An arginine on a loop, beside a largely nonpolar stretch of helix, marks the site examined here. The target is an RNA polymerase sigma-70 region 2 domain-containing protein from Nocardioides, possibly a single domain of it, and the binder is a 126-residue nanobody.

Target: MPQMASGRAPVALRAVSGDERRHDELEHLLVRSGRGDVDAFTELYDHLAPRVFGLVTRLVPDPAASEAITCEAFVDAWRRSASYDPERCSATAWVLVVAHRLAVRAARA

Starting design: QVQLVESGGGLVQPGGSLRLSCAASGSLFEYLSYGWYRQAPGKQRELVAHITSRGSTNYADSVKGRFTISRDNAKNTVYLQMNSLKPEDTAVYYCNESLYKPRGGVPDDGEPFNSWGQGTQVTVSS

A model of the two together, with the target as the first chain:
Amino acid sequence: MPQMASGRAPVALRAVSGDERRHDELEHLLVRSGRGDVDAFTELYDHLAPRVFGLVTRLVPDPAASEAITCEAFVDAWRRSASYDPERCSATAWVLVVAHRLAVRAARA
Amino acid sequence: QVQLVESGGGLVQPGGSLRLSCAASGSLFEYLSYGWYRQAPGKQRELVAHITSRGSTNYADSVKGRFTISRDNAKNTVYLQMNSLKPEDTAVYYCNESLYKPRGGVPDDGEPFNSWGQGTQVTVSS
């Protein structure tokens, strides 16, 4: 299930040229999520959900399972977001690693 | 599941060159950081060169100007070009994949996505 994202700031400029430059914006969104900012997390979700779903589907092809694991990944990311350190890794990498662990566990079960 | 396969090590004369390759098999390559580390007999493993997912590099002082780390996201491969080799460069060279930028040392075993290759021997004999 694809999800299209929009950022916290006006994102009239689409992901085509801005994905790499928007890494700093995603990092700020994830930091704010760790401080309890639900709106920041919603924007983060909007940007990352298609990539997370794509990753999960490659490991767990069943659509219902993929959607459930993707949802679980973002719930887990929200719960862990207070521990995110933007000086050590990108927000995209951090969220994808959370999703990857869940998908690998599900693929083995 | 990620596997790191190093290649390109060997025996070389002082002043010579070698190019090491590290092929990664995972789907997260473009999001992860990679490093080359080395361990000489009787010594601790030490950082040689590191490259972030965005392409930023960092080098040990002992190799600056002689070694170059690079990455090719299309091939999921990291390279270490080693020029002007010295006997002191003799070691087993390891590729490392990690989520986190290292804080100045060898990545901790407890870090997520901290993976090591099997190592490749580089010998510079006079």

All structures and binding outcomes come from computation, and none has been measured. Residues are numbered sequentially along each chain, not by an antibody scheme. The loop arginine is target R88, and each variant is made from, and compared with, the best design so far.

## Variant 1: position 99

The first mutation is L to M at position 99 in CDR3, where leucine packs against target C89, A93, W94 and V97. It is predicted to weaken binding, and no reliable pose emerges. This nonpolar patch may suit compact, branched leucine better than flexible methionine.

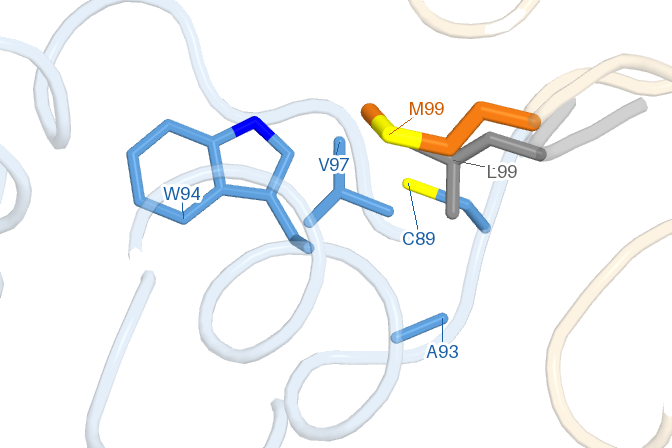
L to M at position 99 with target C89, A93, W94 and V97, showing the old side chain in gray, the new in orange and target residues in blue. Here and below, any dashes link polar atoms that lie close in one sampled model; the text goes by what most predictions agree on, which may be fewer bonds.

## Variant 2: position 103

R to E at position 103 replaces a CDR3 arginine that rests on target R88 despite their like charges. Predicted binding is weaker, and the binder's placement is uncertain. Charge reversal looks attractive, but arginines can stack, and nearby target D85 could repel a glutamate.

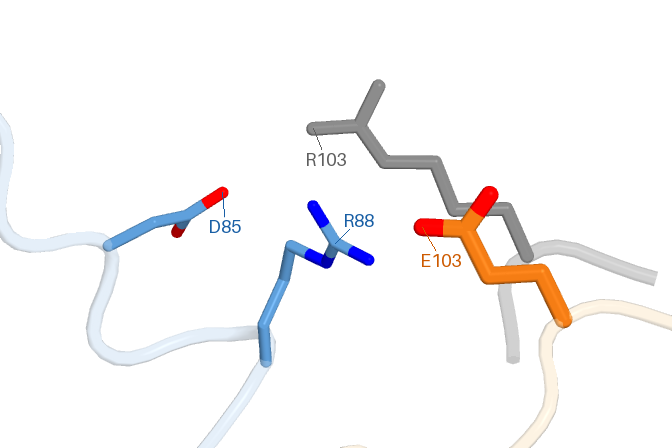
R to E at position 103, with target D85 and R88.

## Variant 3: positions 100 and 113

Y to F at position 100 is paired with F to W at position 113. The tyrosine packs against target R88 and C89, and the phenylalanine against target V97 and H100. The pair is predicted to impair binding. Without a dependable model, the lost hydroxyl and the larger ring are both possible causes.

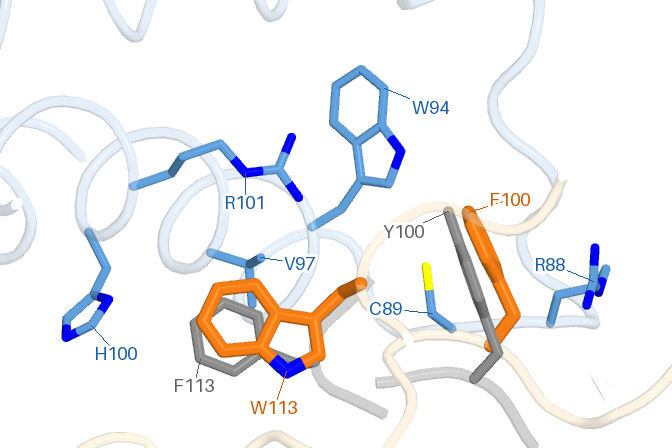
Y to F at position 100 and F to W at position 113, with target R88, C89, V97 and H100.

## Variant 4: positions 54 and 100

R to T at position 54 accompanies Y to E at position 100. In CDR2, R54 touches target H23 and forms salt bridges with target D24 and E27, while Y100 lies on target R88 and C89. The variant is predicted to be highly deleterious and has no settled pose. Losing the salt bridges or putting a charge at a packing position could be responsible.

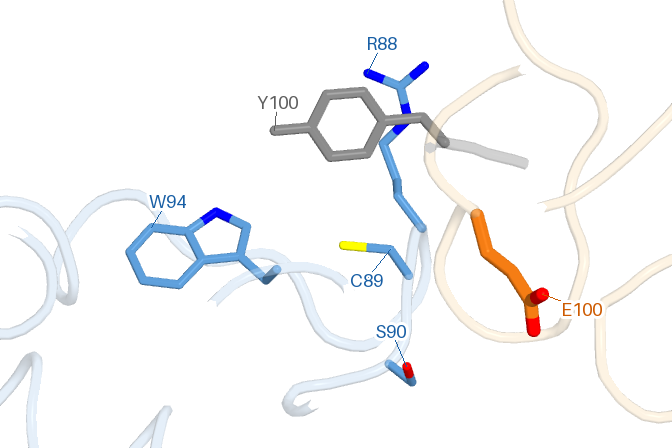
Y to E at position 100, laid onto the earlier design's pose, with target R88, C89 and W94.

## Variant 5: positions 31 and 100

The mutations are Y to K at position 31, a CDR1 residue covering target T92, A93 and L96, and Y to L at position 100, which contacts target R88 and C89. Predicted binding is much weaker, with no trustworthy pose. Lysine may be costly on that mostly nonpolar surface, although its effect is not isolated.

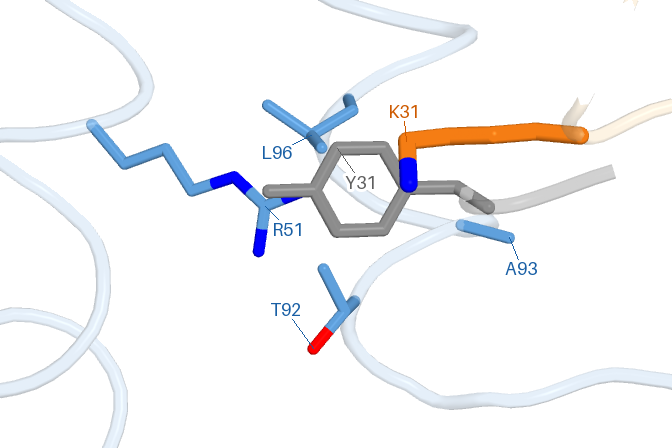
Y to K at position 31, with target T92, A93 and L96.

## Variant 6: positions 28 and 31

L to V at position 28 is combined with Y to L at position 31. In CDR1, L28 touches target L55 and H100, and Y31 touches target T92, A93 and L96. The combination is predicted to be neutral and is not carried forward.

Of those target residues, V28 keeps only H100, while L31 shifts onto target A93, L96 and V97. Binder R54 loses its contacts, but binder S27 gains a hydrogen bond to target H100, and binder Y100 and F113 reach target W94 and R101, respectively. Gains and losses may cancel.

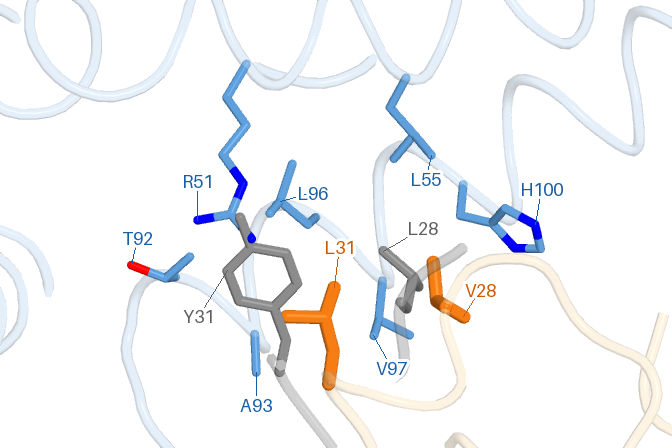
L to V at position 28 and Y to L at position 31, with target L55, A93, L96, V97 and H100.

## Variant 7: positions 111 and 113

E to P at position 111 removes a salt bridge to target R88, and F to T at position 113 removes the ring lying on target V97 and H100. Together they are predicted to be harmful. The pose is unresolved, so lost charge pairing, backbone strain and reduced packing cannot be told apart.

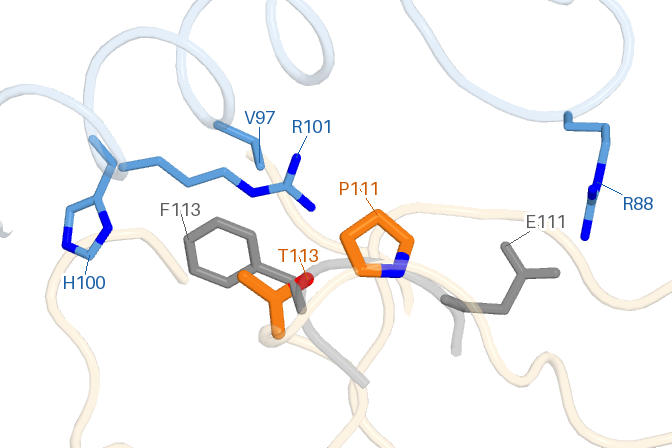
E to P at position 111 and F to T at position 113, with target R88, V97 and H100.

## Variant 8: positions 103 and 113

This variant carries R to P at position 103, which touches target R88, and F to Y at position 113, which touches target V97 and H100. Binding is predicted to weaken, and no clear arrangement emerges. Proline may constrain the loop, or the added hydroxyl may fit poorly beside valine.

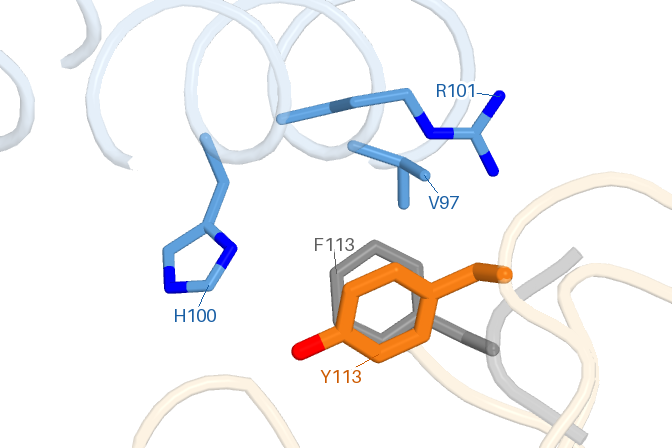
F to Y at position 113, with target V97, H100 and R101.

## Variant 9: positions 103 and 113

R to T at position 103 and F to L at position 113 alter the same contacts, with target R88 and with target V97 and H100. The pair is predicted to be deleterious, again without a reliable pose. Both side chains shrink, so either could lose packing.

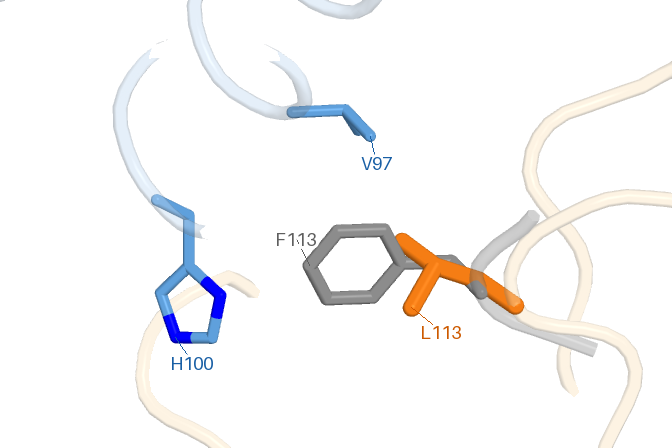
F to L at position 113, with target V97 and H100.

## Variant 10: position 28

L to F at position 28 changes the leucine that meets target L55 and H100. This is predicted to impair binding severely, and the model cannot place the binder with confidence. Since smaller valine was tolerated in variant 6, the ring may be too bulky.

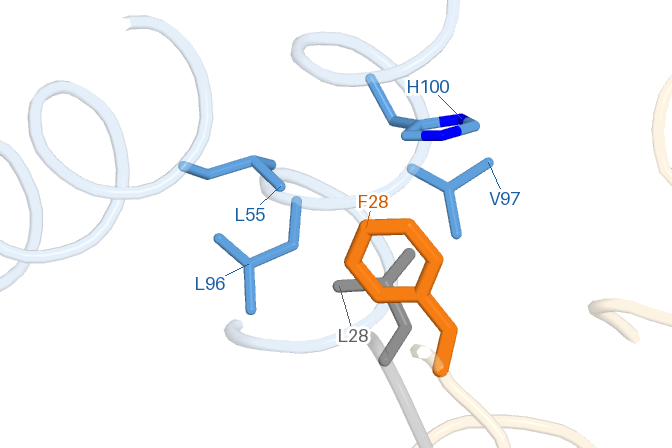
L to F at position 28, with target L55 and H100.

## Variant 11: position 31

Y to F at position 31 takes the hydroxyl from the ring covering target T92, A93 and L96. Predicted binding is far weaker, and the pose is uncertain. The known contacts do not explain this, particularly as leucine, also without a hydroxyl, was tolerated in variant 6.

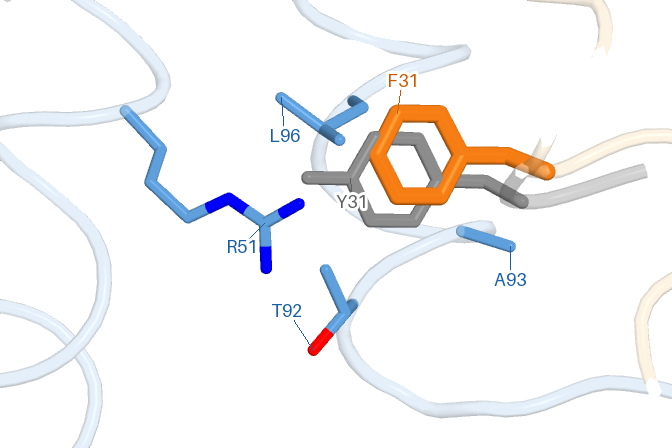
Y to F at position 31, with target R51, T92, A93 and L96.

## Variant 12: position 112

P to L at position 112 replaces a CDR3 proline with no steady target contact. The mutation is predicted to strengthen binding and is carried forward.

L112 packs against target W94, V97 and R101, and its backbone forms a hydrogen bond to that arginine. Added nonpolar contact and a freer backbone probably outweigh two losses: the salt bridge from binder R54 to target D24, and the packing of binder F113 on target H100.

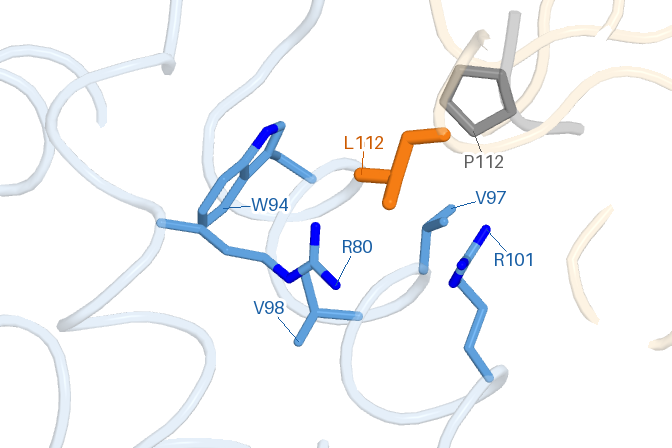
P to L at position 112, with target W94, V97 and R101.

## Variant 13: positions 28 and 100

L to V at position 28 is paired with Y to S at position 100. L28 now touches target L55, V97 and H100, while Y100 packs on target R88, C89 and W94 and hydrogen-bonds to the tryptophan. The variant is predicted to be very harmful.

V28 loses target L55, and S100 keeps only target R88. Contacts shift elsewhere, including a new salt bridge from binder D108 to target R88, but apparently do not make up for the lost packing.

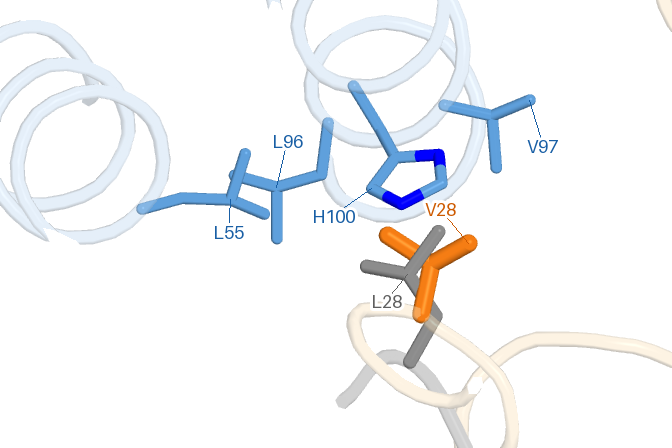
L to V at position 28, with target L55, V97 and H100.

## Variant 14: position 103

R to G at position 103 removes a side chain that lies on target R88 and now also forms a salt bridge with target D85. It is predicted to weaken binding. Glycine makes no steady contact, and binder L112 loses its backbone hydrogen bond to target R101. Arginine likely helps anchor CDR3, consistent with the earlier replacements here.

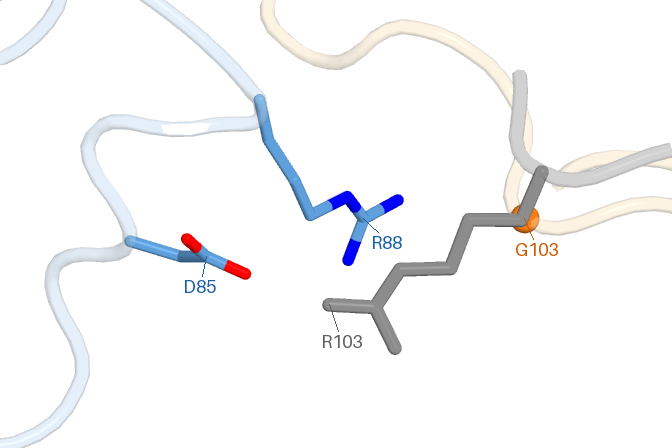
R to G at position 103, with target D85 and R88.

## Variant 15: position 99

L to M at position 99 is now tested alongside L112, with L99 still on target C89, A93, W94 and V97. Predicted binding is much weaker, and no dependable pose results. Similar behavior in both backgrounds suggests that leucine's shape matters.

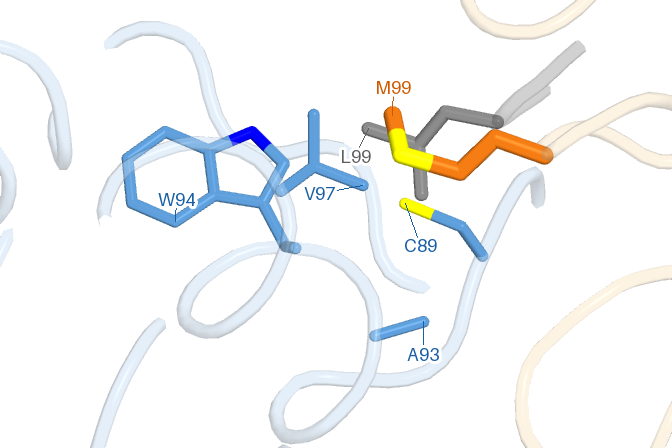
L to M at position 99, with target C89, A93, W94 and V97.

## Variant 16: positions 100 and 106

Y to L at position 100 comes with V to L at position 106. Y100 contacts target R88, C89 and W94, whereas V106 has no steady partner. The pair is predicted to be beneficial, and both mutations are kept.

L100 retains target R88 and C89 but loses W94, and L106 makes no lasting contact. Binder K101 gains packing on target R88, while binder L112 leaves target V97. CDR3 may sit better against the target loop, but neither mutation can be credited alone.

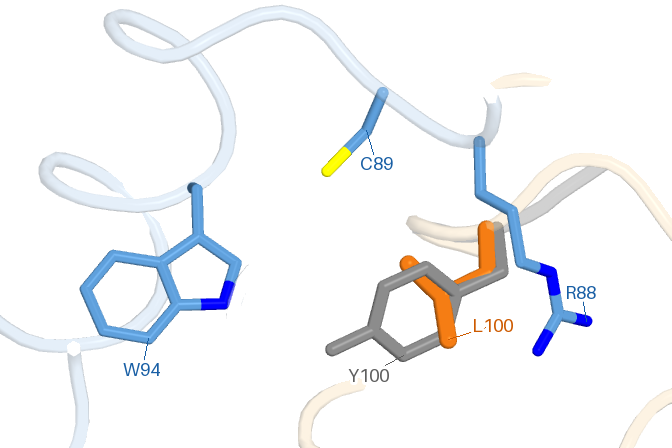
Y to L at position 100, with target R88, C89 and W94.

## Variant 17: position 111

E to D at position 111 shortens a side chain that by now only grazes target R101. The mutation is predicted to improve binding and is retained. D111 has no steady target contact and binder L112 loses target W94, so the contacts do not account for the gain.

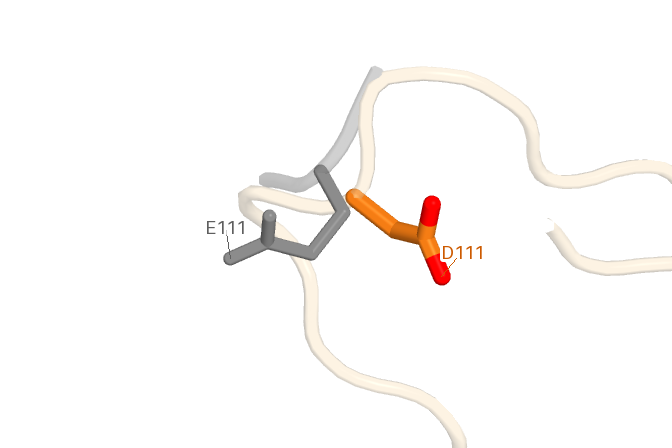
E to D at position 111, with no target residue close enough to be drawn.

## Variant 18: positions 32 and 112

L to I at position 32 is combined with L to Y at position 112. L32 just brushes target V97, and L112 holds target R101 through packing and a backbone hydrogen bond. The variant is predicted to be strongly deleterious.

I32 keeps the faint contact. Y112 packs on target R80, V98 and R101 and hydrogen-bonds to R80, but loses the backbone bond. That bond may matter more than the added contacts, though I32 could also contribute.

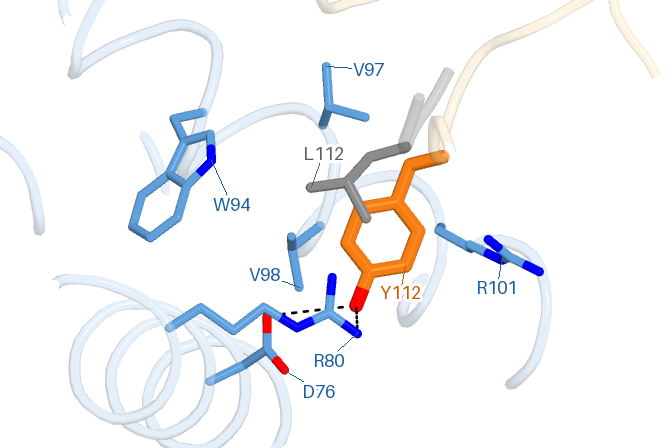
L to Y at position 112, with target R80, V98 and R101.

## Variant 19: position 100

L to I at position 100 changes the branching of the side chain on target R88 and C89. Predicted binding is far weaker. Isoleucine touches the same residues, so contacts offer no explanation, but branching next to the backbone may disturb CDR3.

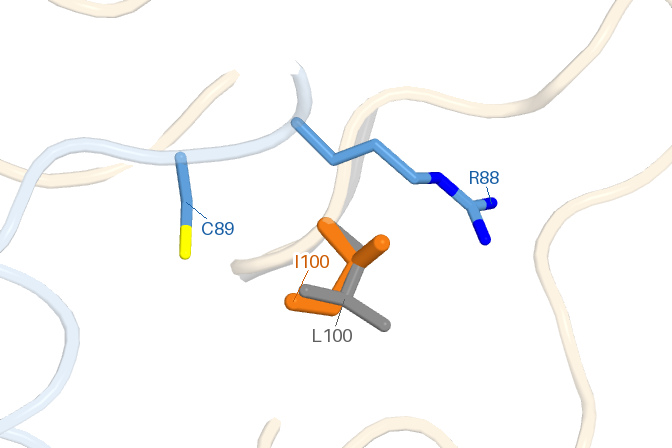
L to I at position 100, with target R88 and C89.

## The final design and what the target favors

The best design overall is variant 17, which differs from the start by L100, L106, D111 and L112. Its predicted binding is much stronger than the starting design's, with moderate confidence in the modelled interface.

Final design: QVQLVESGGGLVQPGGSLRLSCAASGSLFEYLSYGWYRQAPGKQRELVAHITSRGSTNYADSVKGRFTISRDNAKNTVYLQMNSLKPEDTAVYYCNESLLKPRGGLPDDGDLFNSWGQGTQVTVSS

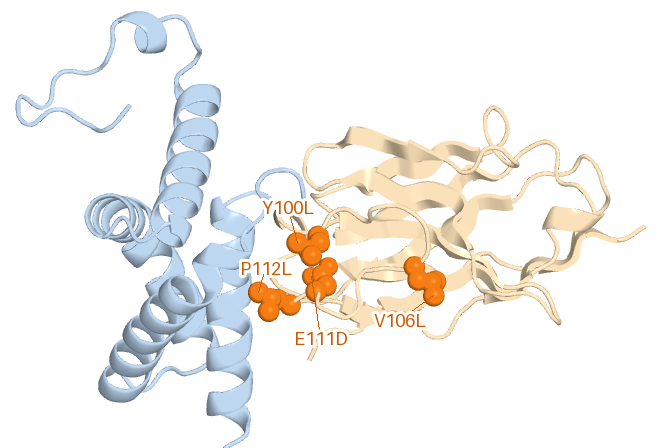
The whole final complex, with the target in pale blue, the binder in pale orange and side chains that differ from the start as orange spheres.

On the target's helical surface, the predictions favor well-fitted nonpolar packing. Binder L99 covers target C89, A93, W94 and V97, binder L28 meets target L55 and H100, and binder Y31 covers target T92, A93 and L96. Binder F113 rests on target V97, although it was never mutated alone. Leucine is favored over proline at binder position 112, where it packs against target R101 and bonds to it through the backbone.

At the target loop, the predictions favor mixed chemistry around R88: packing from binder L100, backbone hydrogen bonds from binder K101 and a salt bridge from binder D108. Binder R103 is worth keeping despite its like charge, probably because it also pairs with target D85. Aspartate is preferred to glutamate at binder position 111 for reasons that remain unclear.

The predictions disfavor methionine at binder position 99, phenylalanine at 28 or 31, isoleucine at 100, and glutamate or glycine at 103. Several of these look conservative, which suggests that this target needs the particular shape of a side chain as well as its general chemistry.